# Editing a nanobody against FliL

The target is FliL, a flagellar protein from Sphingomonas endophytica. The site combines a helical stretch with neighbouring strands and a short loop, and the binder is a 118-residue nanobody.

Target sequence: MLGAAGAFTAQIVQKYQSETAQAQTSFIPVGAITIPLVMPDGRLSTYINVTAELEVSDAEAAHVGAQLPLLLNAVNMQAFRAPLSRGPDGRLPRFREIHHLIETAAAATFGRAAVRRVVVTQIAPQ

Starting nanobody: QVQLQESGGGLVQAGGSLRLSCAASAANFRVYFMGWYRQAPGKERAAAAAAASNGSTWAADSVKGRFTISRDNAKNTVYLQMNSLKPEDTAVYYCAAYVREGFGSYYWGQGTQVTVSS

Backbone model:
């Protein structure tokens, strides 16, 4: 009785532990990014500071971290090419726009599966 | 502030090996991302290998299987073991540390020259 049930339970636990271990994630800080706010007419309005983190699987952490300079460069270049919209207060972009910018840059830099989430924690005037 | 000092560079024949070291003066070294980057003459600085604080490592395709990064958190030191060296590995090798704080986020060492002759 216990032998068959015990073996079955052990197999399920081993599979679950393996899958759970592969699901562990780390947060990689992107750091404080200074992004130019360029008006649609090409005029520089101001600069903003953005703080964000990338949630990545533990297996991808070293890869993503090593390529962070490429991501930061891509974010910066994209901000010049596609001016961010101002938010409801008329000064700062919405979190959603910054999130989308970083997420798009991350997908282009690392591939769509490398980064689980982008977390924007602060947008502030410089 | 993080200060990084590389050592172990030099002249080596193709097929040879070198071991680079990077000593870090940093509180809480264990939480840092550490990487080795290289800049060949006329080229942009590129990542060669990296070690995340969680123990995972990465190496660029051009050096995978030949270069191995490791870290010793007790000594605040990261190493790059370079085997089967080729002339195209000739570059200045830089150690870098990434921390969450600060603008731009990477701290860089002064670099160490590696020259591989045929």
């Amino acid at each position: 009785m216990l032998g068959a049930a015990g073996a079955f339970t052990a197999q399920i636990v081993q599979k679950y532990q393996s899958e759970t271990a592969q699901a562990q994630t780390s947060f990689i800080p992107v750091g404080a990014i200074t992004i130019p706010l360029v008006m649609p007419d090409g005029r520089l309005s101001t600069y903003i500071n953005v703080t964000a983190e990338l949630e990545v699987s533990d297996a991808e952490a070293a890869h993503v971290g090593a390529q962070l300079p490429l991501l930061l460069n891509a974010v910066n270049m994209q901000a010049f090419r596609a001016p961010l919209s101002r938010g409801p207060d008329g000064r700062l972009p919405r979190f959603r726009e910054i999130h989308h910018l970083i997420e798009t840059a991350a997908a282009a830099t690392f591939g769509r599966a490398a980064v689980r989430r982008v977390v924007v924690t602060q947008i502030a005037p410089q | 502030q993080v200060q990084l000092q590389e050592s172990g560079g030099g002249l080596v024949q193709a097929g040879g090996s070198l071991r680079l070291s990077c000593a870090a003066s940093a509180a809480n070294f264990r939480v840092y991302f550490m990487g080795w980057y290289r800049q060949a003459p006329g080229k942009e600085r590129a990542a060669a290998a990296a070690a995340a604080s969680n123990g995972s490592t990465w190496a660029a395709d051009s050096v995978k299987g030949r270069f191995t990064i490791s870290r010793d958190n007790a000594k605040n030191t990261v190493y790059l073991q370079m085997n089967s060296l080729k002339p195209e590995d000739t570059a200045v090798y830089y150690c870098a540390a990434y921390v969450r704080e600060g603008f731009g986020s990477y701290y860089w060492g002064q670099g160490t020259q590696v020259t591989v002759s045929s």

All structures and outcomes here come from computation, with nothing measured at the bench. Numbering is sequential along each chain and follows no antibody scheme. Each mutant is compared with the parent, the best design so far.

## 1. Y106L

Problem: Nanobody Tyr106, in CDR3, hydrogen-bonds to the backbone of FliL Gly65 and rests against Leu68 and Pro69. What does Y106L do?

Solution: It is predicted to be damaging. The mutant has no reliable pose, so its contacts are unknown. Leucine may simply fit poorly beside this helix.

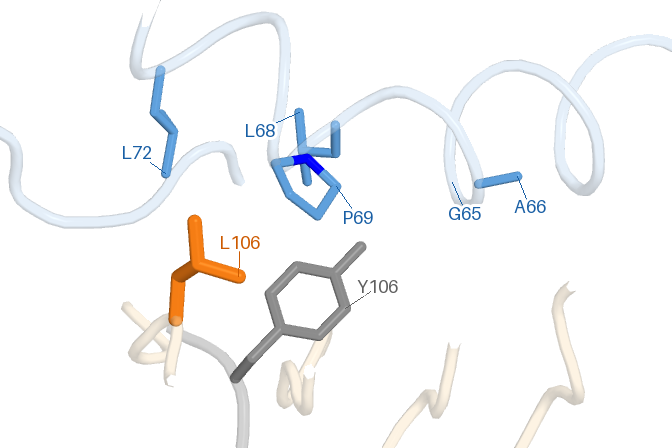
Y106L near FliL Gly65, Leu68 and Pro69, with the old side chain gray, the new one orange and target residues blue. Here and below, any dashes link polar atoms that lie close in one sampled model; the discussion ignores those that don't recur across predictions.

## 2. G102F

Problem: Gly102, in CDR3, has no consistent contact with FliL. How does G102F fare?

Solution: The edit is predicted to be tolerated, and the parent stays. The new ring finds no lasting partner either, while contacts with FliL Ser26, Val30 and Ala61 drop away elsewhere.

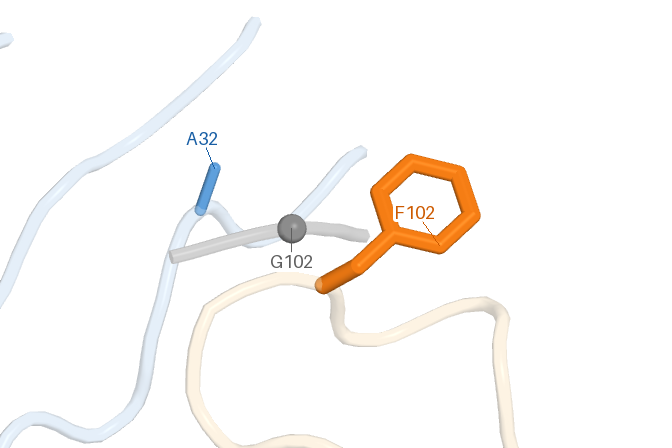
G102F beside FliL Ala32.

## 3. S56P

Problem: Ser56, in CDR2, hydrogen-bonds to the backbone of FliL Asp58. What follows from S56P?

Solution: This mutant is a poorer predicted binder and cannot be placed with confidence. Proline restricts the backbone and may distort CDR2.

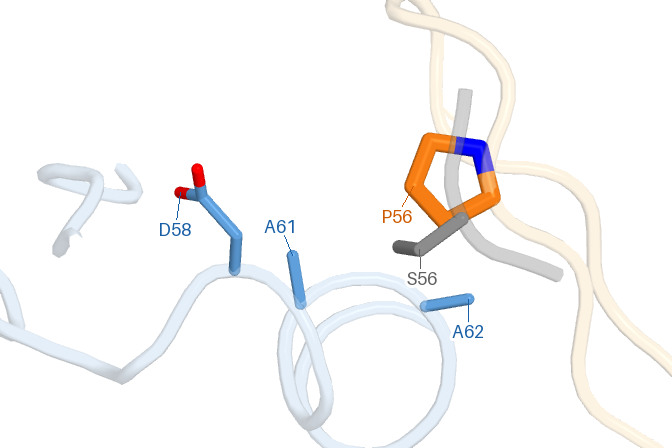
S56P near FliL Asp58, Ala61 and Ala62.

## 4. G104L

Problem: Gly104, in CDR3, only grazes FliL Ala32 and Leu72. What is the effect of G104L?

Solution: The prediction is damaging, with no dependable pose. The loop may need glycine's flexibility, or there may be little room for a side chain.

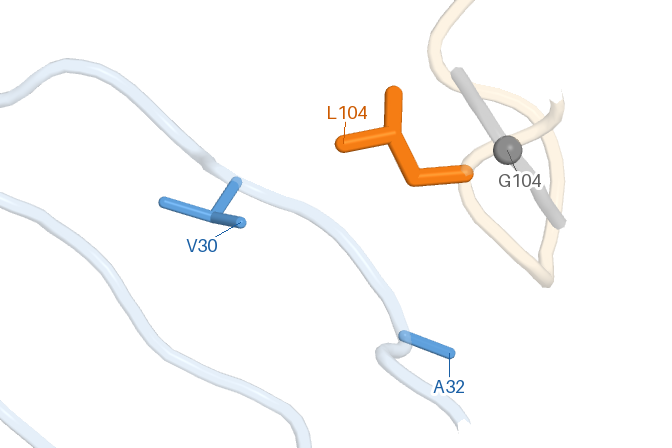
G104L beside FliL Val30 and Ala32.

## 5. S56W and W58L

Problem: In CDR2, Ser56 bonds to the backbone of FliL Asp58, while Trp58 covers FliL Ala62, His63 and Ala66. How do S56W and W58L fare together?

Solution: They give a poorer predicted binder whose placement is uncertain. Losing tryptophan's broad face against the helix is a plausible cause, but the two edits cannot be separated.

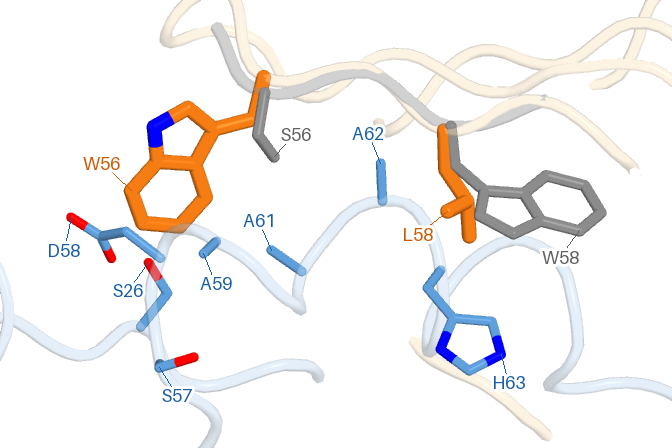
S56W and W58L near FliL Asp58, Ala62 and His63.

## 6. N54R and S56R

Problem: CDR2's Asn54 hydrogen-bonds to FliL Ser26, and Ser56 to the backbone of FliL Asp58. What happens with N54R and S56R?

Solution: The pair is predicted to be damaging, and no convincing pose emerges. Although FliL has acidic residues nearby, two long, charged side chains may be hard to accommodate.

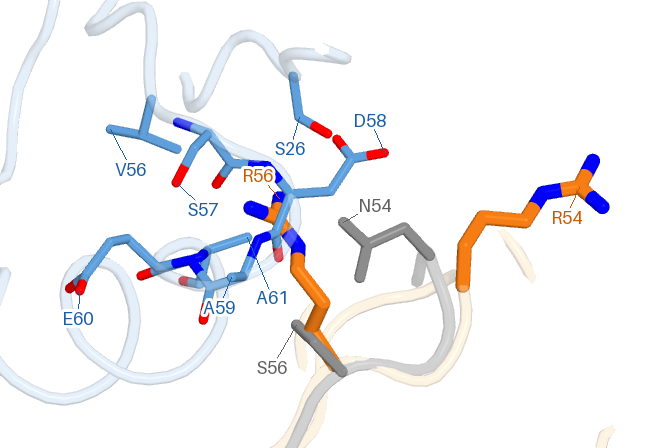
N54R and S56R near FliL Ser26, Asp58 and Glu60.

## 7. F103S

Problem: Phe103, in CDR3, lightly brushes FliL Ala32. What does F103S do?

Solution: It is predicted to be advantageous, and this mutant becomes the parent. Ser103 nestles against FliL Gly31 and forms a backbone-to-backbone hydrogen bond with it, although nanobody Asn54 loses its bond to FliL Ser26. Removing an underused ring probably lets the two loops approach.

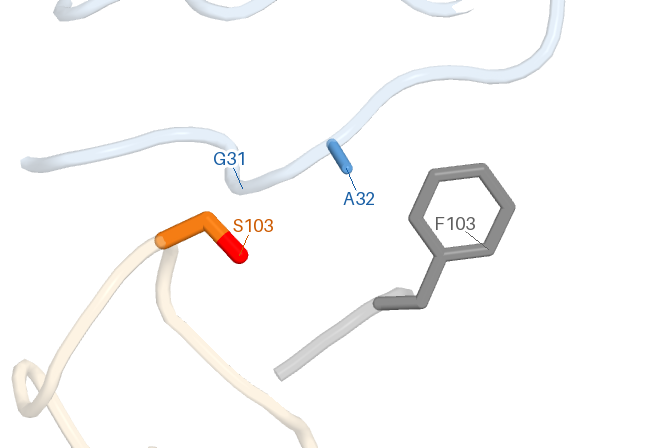
F103S beside FliL Gly31 and Ala32.

## 8. R30S

Problem: Arg30, in CDR1, makes no steady contact with the target. How does R30S compare?

Solution: Predicted binding is about the same, so the edit is not kept. Serine does not engage FliL either, which suggests that this position matters little to the interface.

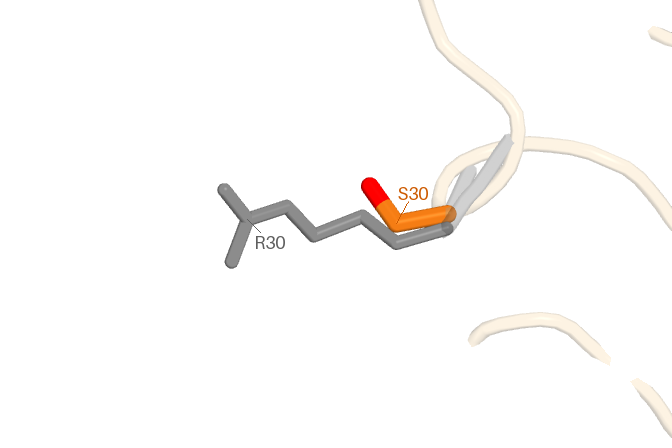
R30S, with no target residue close enough to draw.

## 9. N28T and S105R

Problem: Neither Asn28 in CDR1 nor Ser105 in CDR3 consistently touches FliL. What comes of N28T with S105R?

Solution: The mutant is a better predicted binder, and both edits carry forward. Neither new residue holds a target contact, though nanobody Ser56 now packs against FliL Ala59. The contacts do not explain the gain, and neither edit can be credited alone.

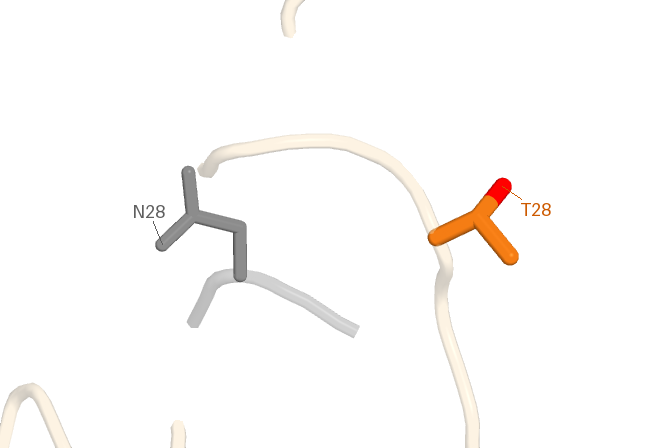
N28T, with no target residue within drawing range.

## 10. F33Y and G104A

Problem: Phe33, in CDR1, lies against FliL Gly65 and Ala66, and CDR3's Gly104 now skims FliL Pro29. How do F33Y and G104A fare?

Solution: Together they are predicted to be damaging. Tyr33 keeps its packing and adds a hydrogen bond to the Gly65 backbone, and Ala104 presses on Pro29. However, nanobody Ser103 loses its packing on FliL Gly31. A side chain at 104 may shift the loop, though F33Y could also contribute.

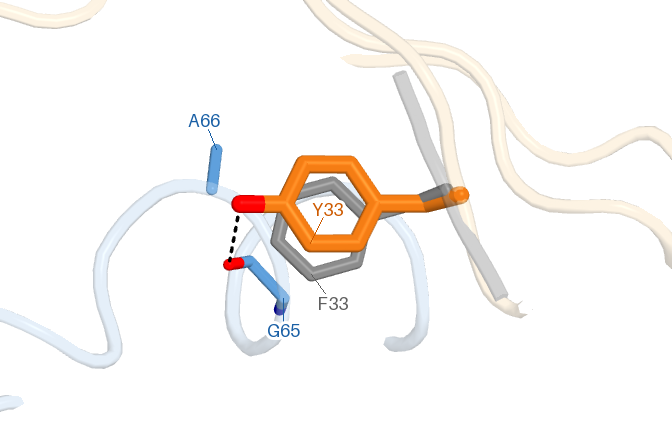
F33Y against FliL Gly65 and Ala66.

## 11. F33Y and G104D

Problem: The parent still has Phe33 on FliL Gly65 and Ala66, and Gly104 just reaching FliL Pro29. What about F33Y with G104D?

Solution: The result is a poorer predicted binder. Tyr33 again bonds to the Gly65 backbone, and Asp104 packs on Pro29. Nanobody Ser103 loses its packing on FliL Gly31, and Asn54 loses a hydrogen bond to FliL Asp58. Alongside G104L, this points toward a need for glycine at 104, but F33Y is never tested alone.

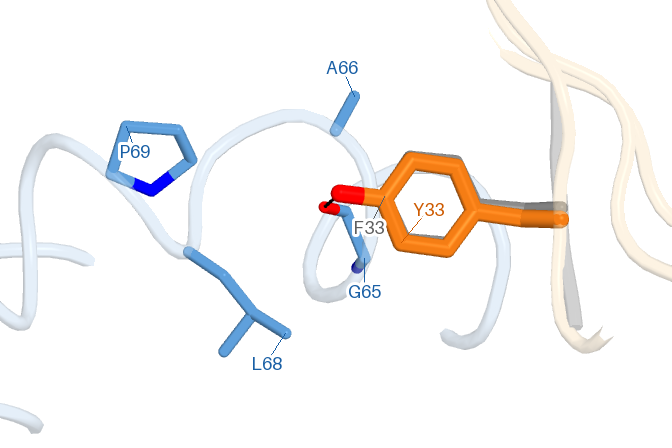
F33Y near FliL Gly65, Ala66, Leu68 and Pro69.

## 12. S56D and Y106D

Problem: Nanobody Ser56 now bonds to the backbones of FliL Asp58 and Ala62 and touches Ala59. Nanobody Tyr106 bonds to FliL Gly65 and packs on Leu68 and Pro69. What do S56D and Y106D do?

Solution: They are predicted to be severely damaging, leaving no trustworthy pose. One new carboxylate would lie near FliL Asp58 and the other beside a nonpolar patch, so either could be costly.

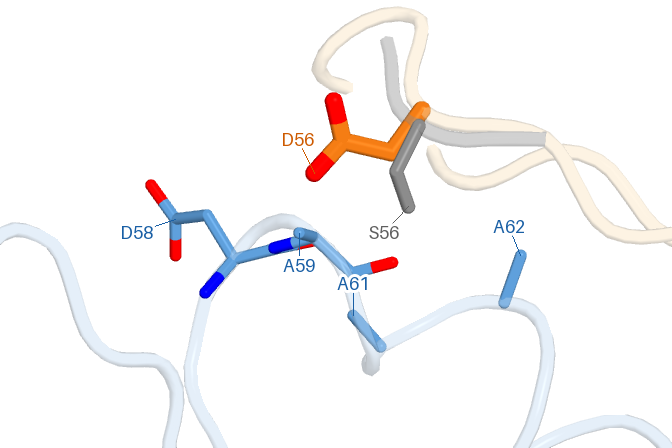
S56D near FliL Asp58, Ala59 and Ala62.

## 13. Y32L

Problem: Tyr32, in CDR1, packs against FliL Pro29. What is the effect of Y32L?

Solution: This edit is predicted to be advantageous and joins the parent. Leu32 keeps the Pro29 contact, and nanobody Arg100 gains a hydrogen bond to the backbone of FliL Phe27. The smaller side chain may leave arginine room to reach the strand.

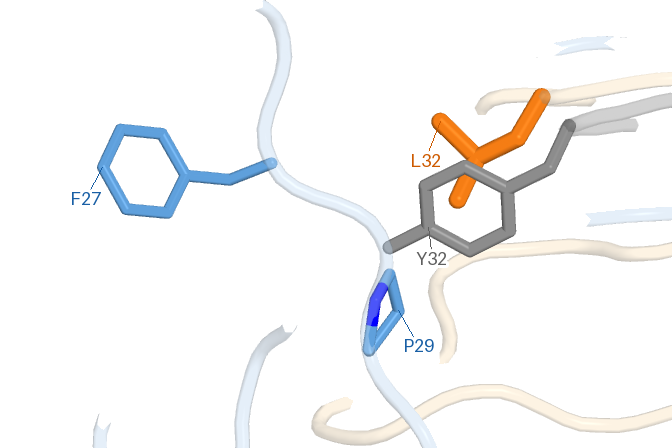
Y32L beside FliL Phe27 and Pro29.

## 14. S56F

Problem: Nanobody Ser56 bonds to the backbones of FliL Asp58 and Ala62 and contacts Ala59. How does S56F fare?

Solution: It is tolerated in the prediction but not adopted. Phe56 packs on Asp58 and Ala59, while nanobody Ala50 gains contact with FliL Ala62 and Ala52 loses FliL Ala61. Packing apparently can stand in for serine's hydrogen bonds.

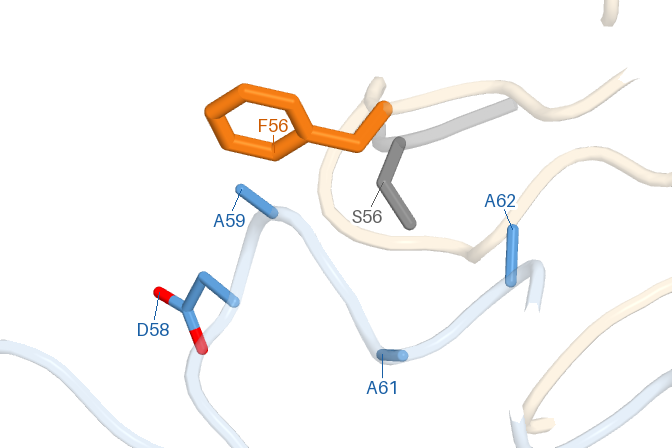
S56F near FliL Asp58, Ala59 and Ala62.

## 15. Y106Q

Problem: Nanobody Tyr106 still bonds to the backbone of FliL Gly65 and leans on Leu68 and Pro69. What follows from Y106Q?

Solution: Predicted binding hardly changes, and the parent stands. Gln106 has no stable target contact, but nanobody Tyr98 and Ser103 gain hydrogen bonds to the backbone of FliL Gly31, perhaps compensating. Tyrosine thus looks dispensable in this parent. The contacts do not reveal why leucine fares worse in the starting design.

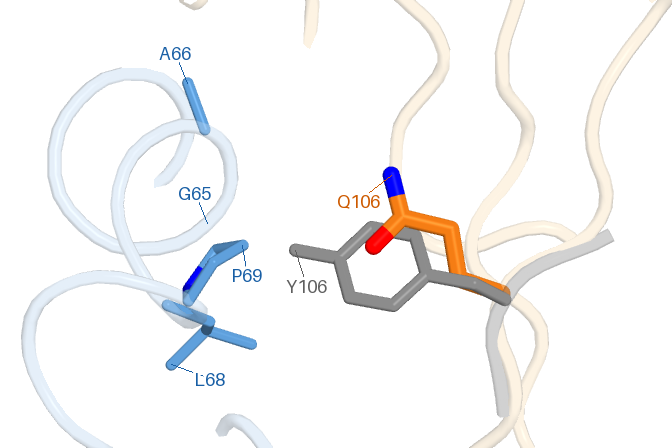
Y106Q near FliL Gly65, Leu68 and Pro69.

## 16. F33G

Problem: In this parent, CDR1's Phe33 rests on FliL Gly65. What does F33G do?

Solution: The mutant is a far poorer predicted binder. Gly33 holds no contact, and framework Ala47 loses its packing on FliL Ala66, although nanobody Ser103 gains a backbone bond to FliL Gly31. The ring probably fills the space over the helix that the target's glycine leaves open.

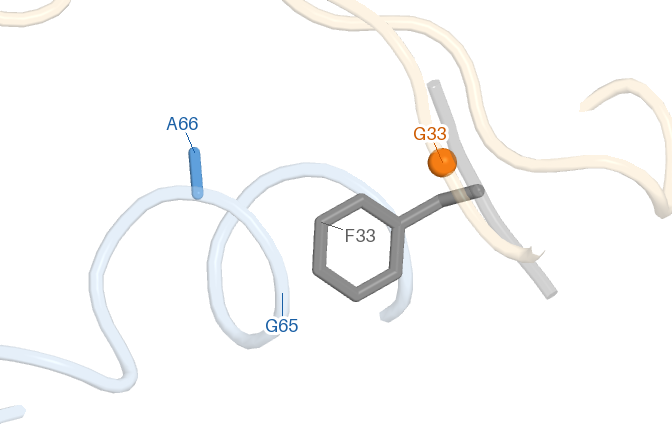
F33G beside FliL Gly65 and Ala66.

## 17. Y106W

Problem: Nanobody Tyr106 pairs a hydrogen bond to FliL Gly65 with packing on Leu68 and Pro69. How does Y106W compare?

Solution: The edit is predicted to be tolerated, leaving the parent in place. Trp106 preserves the packing without the Gly65 bond, and nanobody Tyr98 gains a bond to the backbone of FliL Gly31. A larger ring seems to fit without adding any benefit.

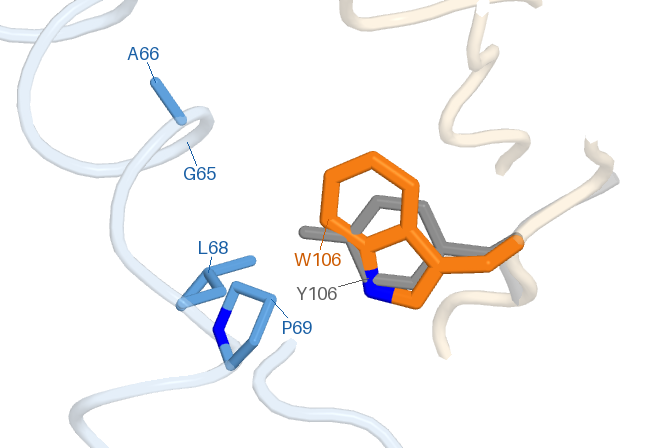
Y106W near FliL Gly65, Leu68 and Pro69.

## What FliL wants from a binder

The best design is mutant 13, which carries N28T, Y32L, F103S and S105R. It is a far better predicted binder than the start, with moderate confidence in its modelled interface.

Final nanobody: QVQLQESGGGLVQAGGSLRLSCAASAATFRVLFMGWYRQAPGKERAAAAAAASNGSTWAADSVKGRFTISRDNAKNTVYLQMNSLKPEDTAVYYCAAYVREGSGRYYWGQGTQVTVSS

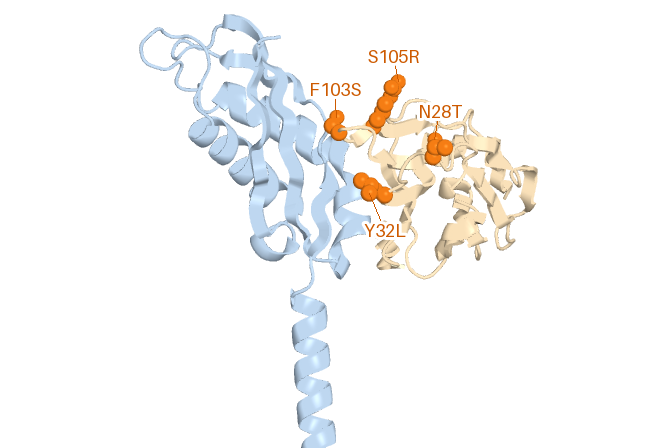
The final complex, with FliL pale blue, the nanobody pale orange and the side chains that differ from the start as orange spheres.

On FliL's helix, the predictions favor aromatic cover for the small residues. Nanobody Phe33 sits over FliL Gly65, and Trp58 spans FliL Ala62, His63, Ala66 and Gln67. Framework Tyr37, never edited, bonds to the backbone of FliL Ala66.

On the strand, nanobody Leu32, Tyr98 and Arg100 gather around FliL Pro29, and Arg100 also forms a salt bridge with FliL Glu53. Tyr98 and Arg100 are likewise untested, but leucine is favored over tyrosine at 32. Beside FliL's loop, the predictions prefer a small serine at nanobody position 103 and glycine at 104.

Other nanobody positions allow some choice: serine or phenylalanine at 56, and tyrosine, tryptophan or glutamine at 106. The predictions argue most strongly against stripping the ring from 33 or placing aspartates at both 56 and 106. They also disfavor proline at 56, paired arginines at 54 and 56, S56W with W58L and, at least in the starting design, leucine at 106.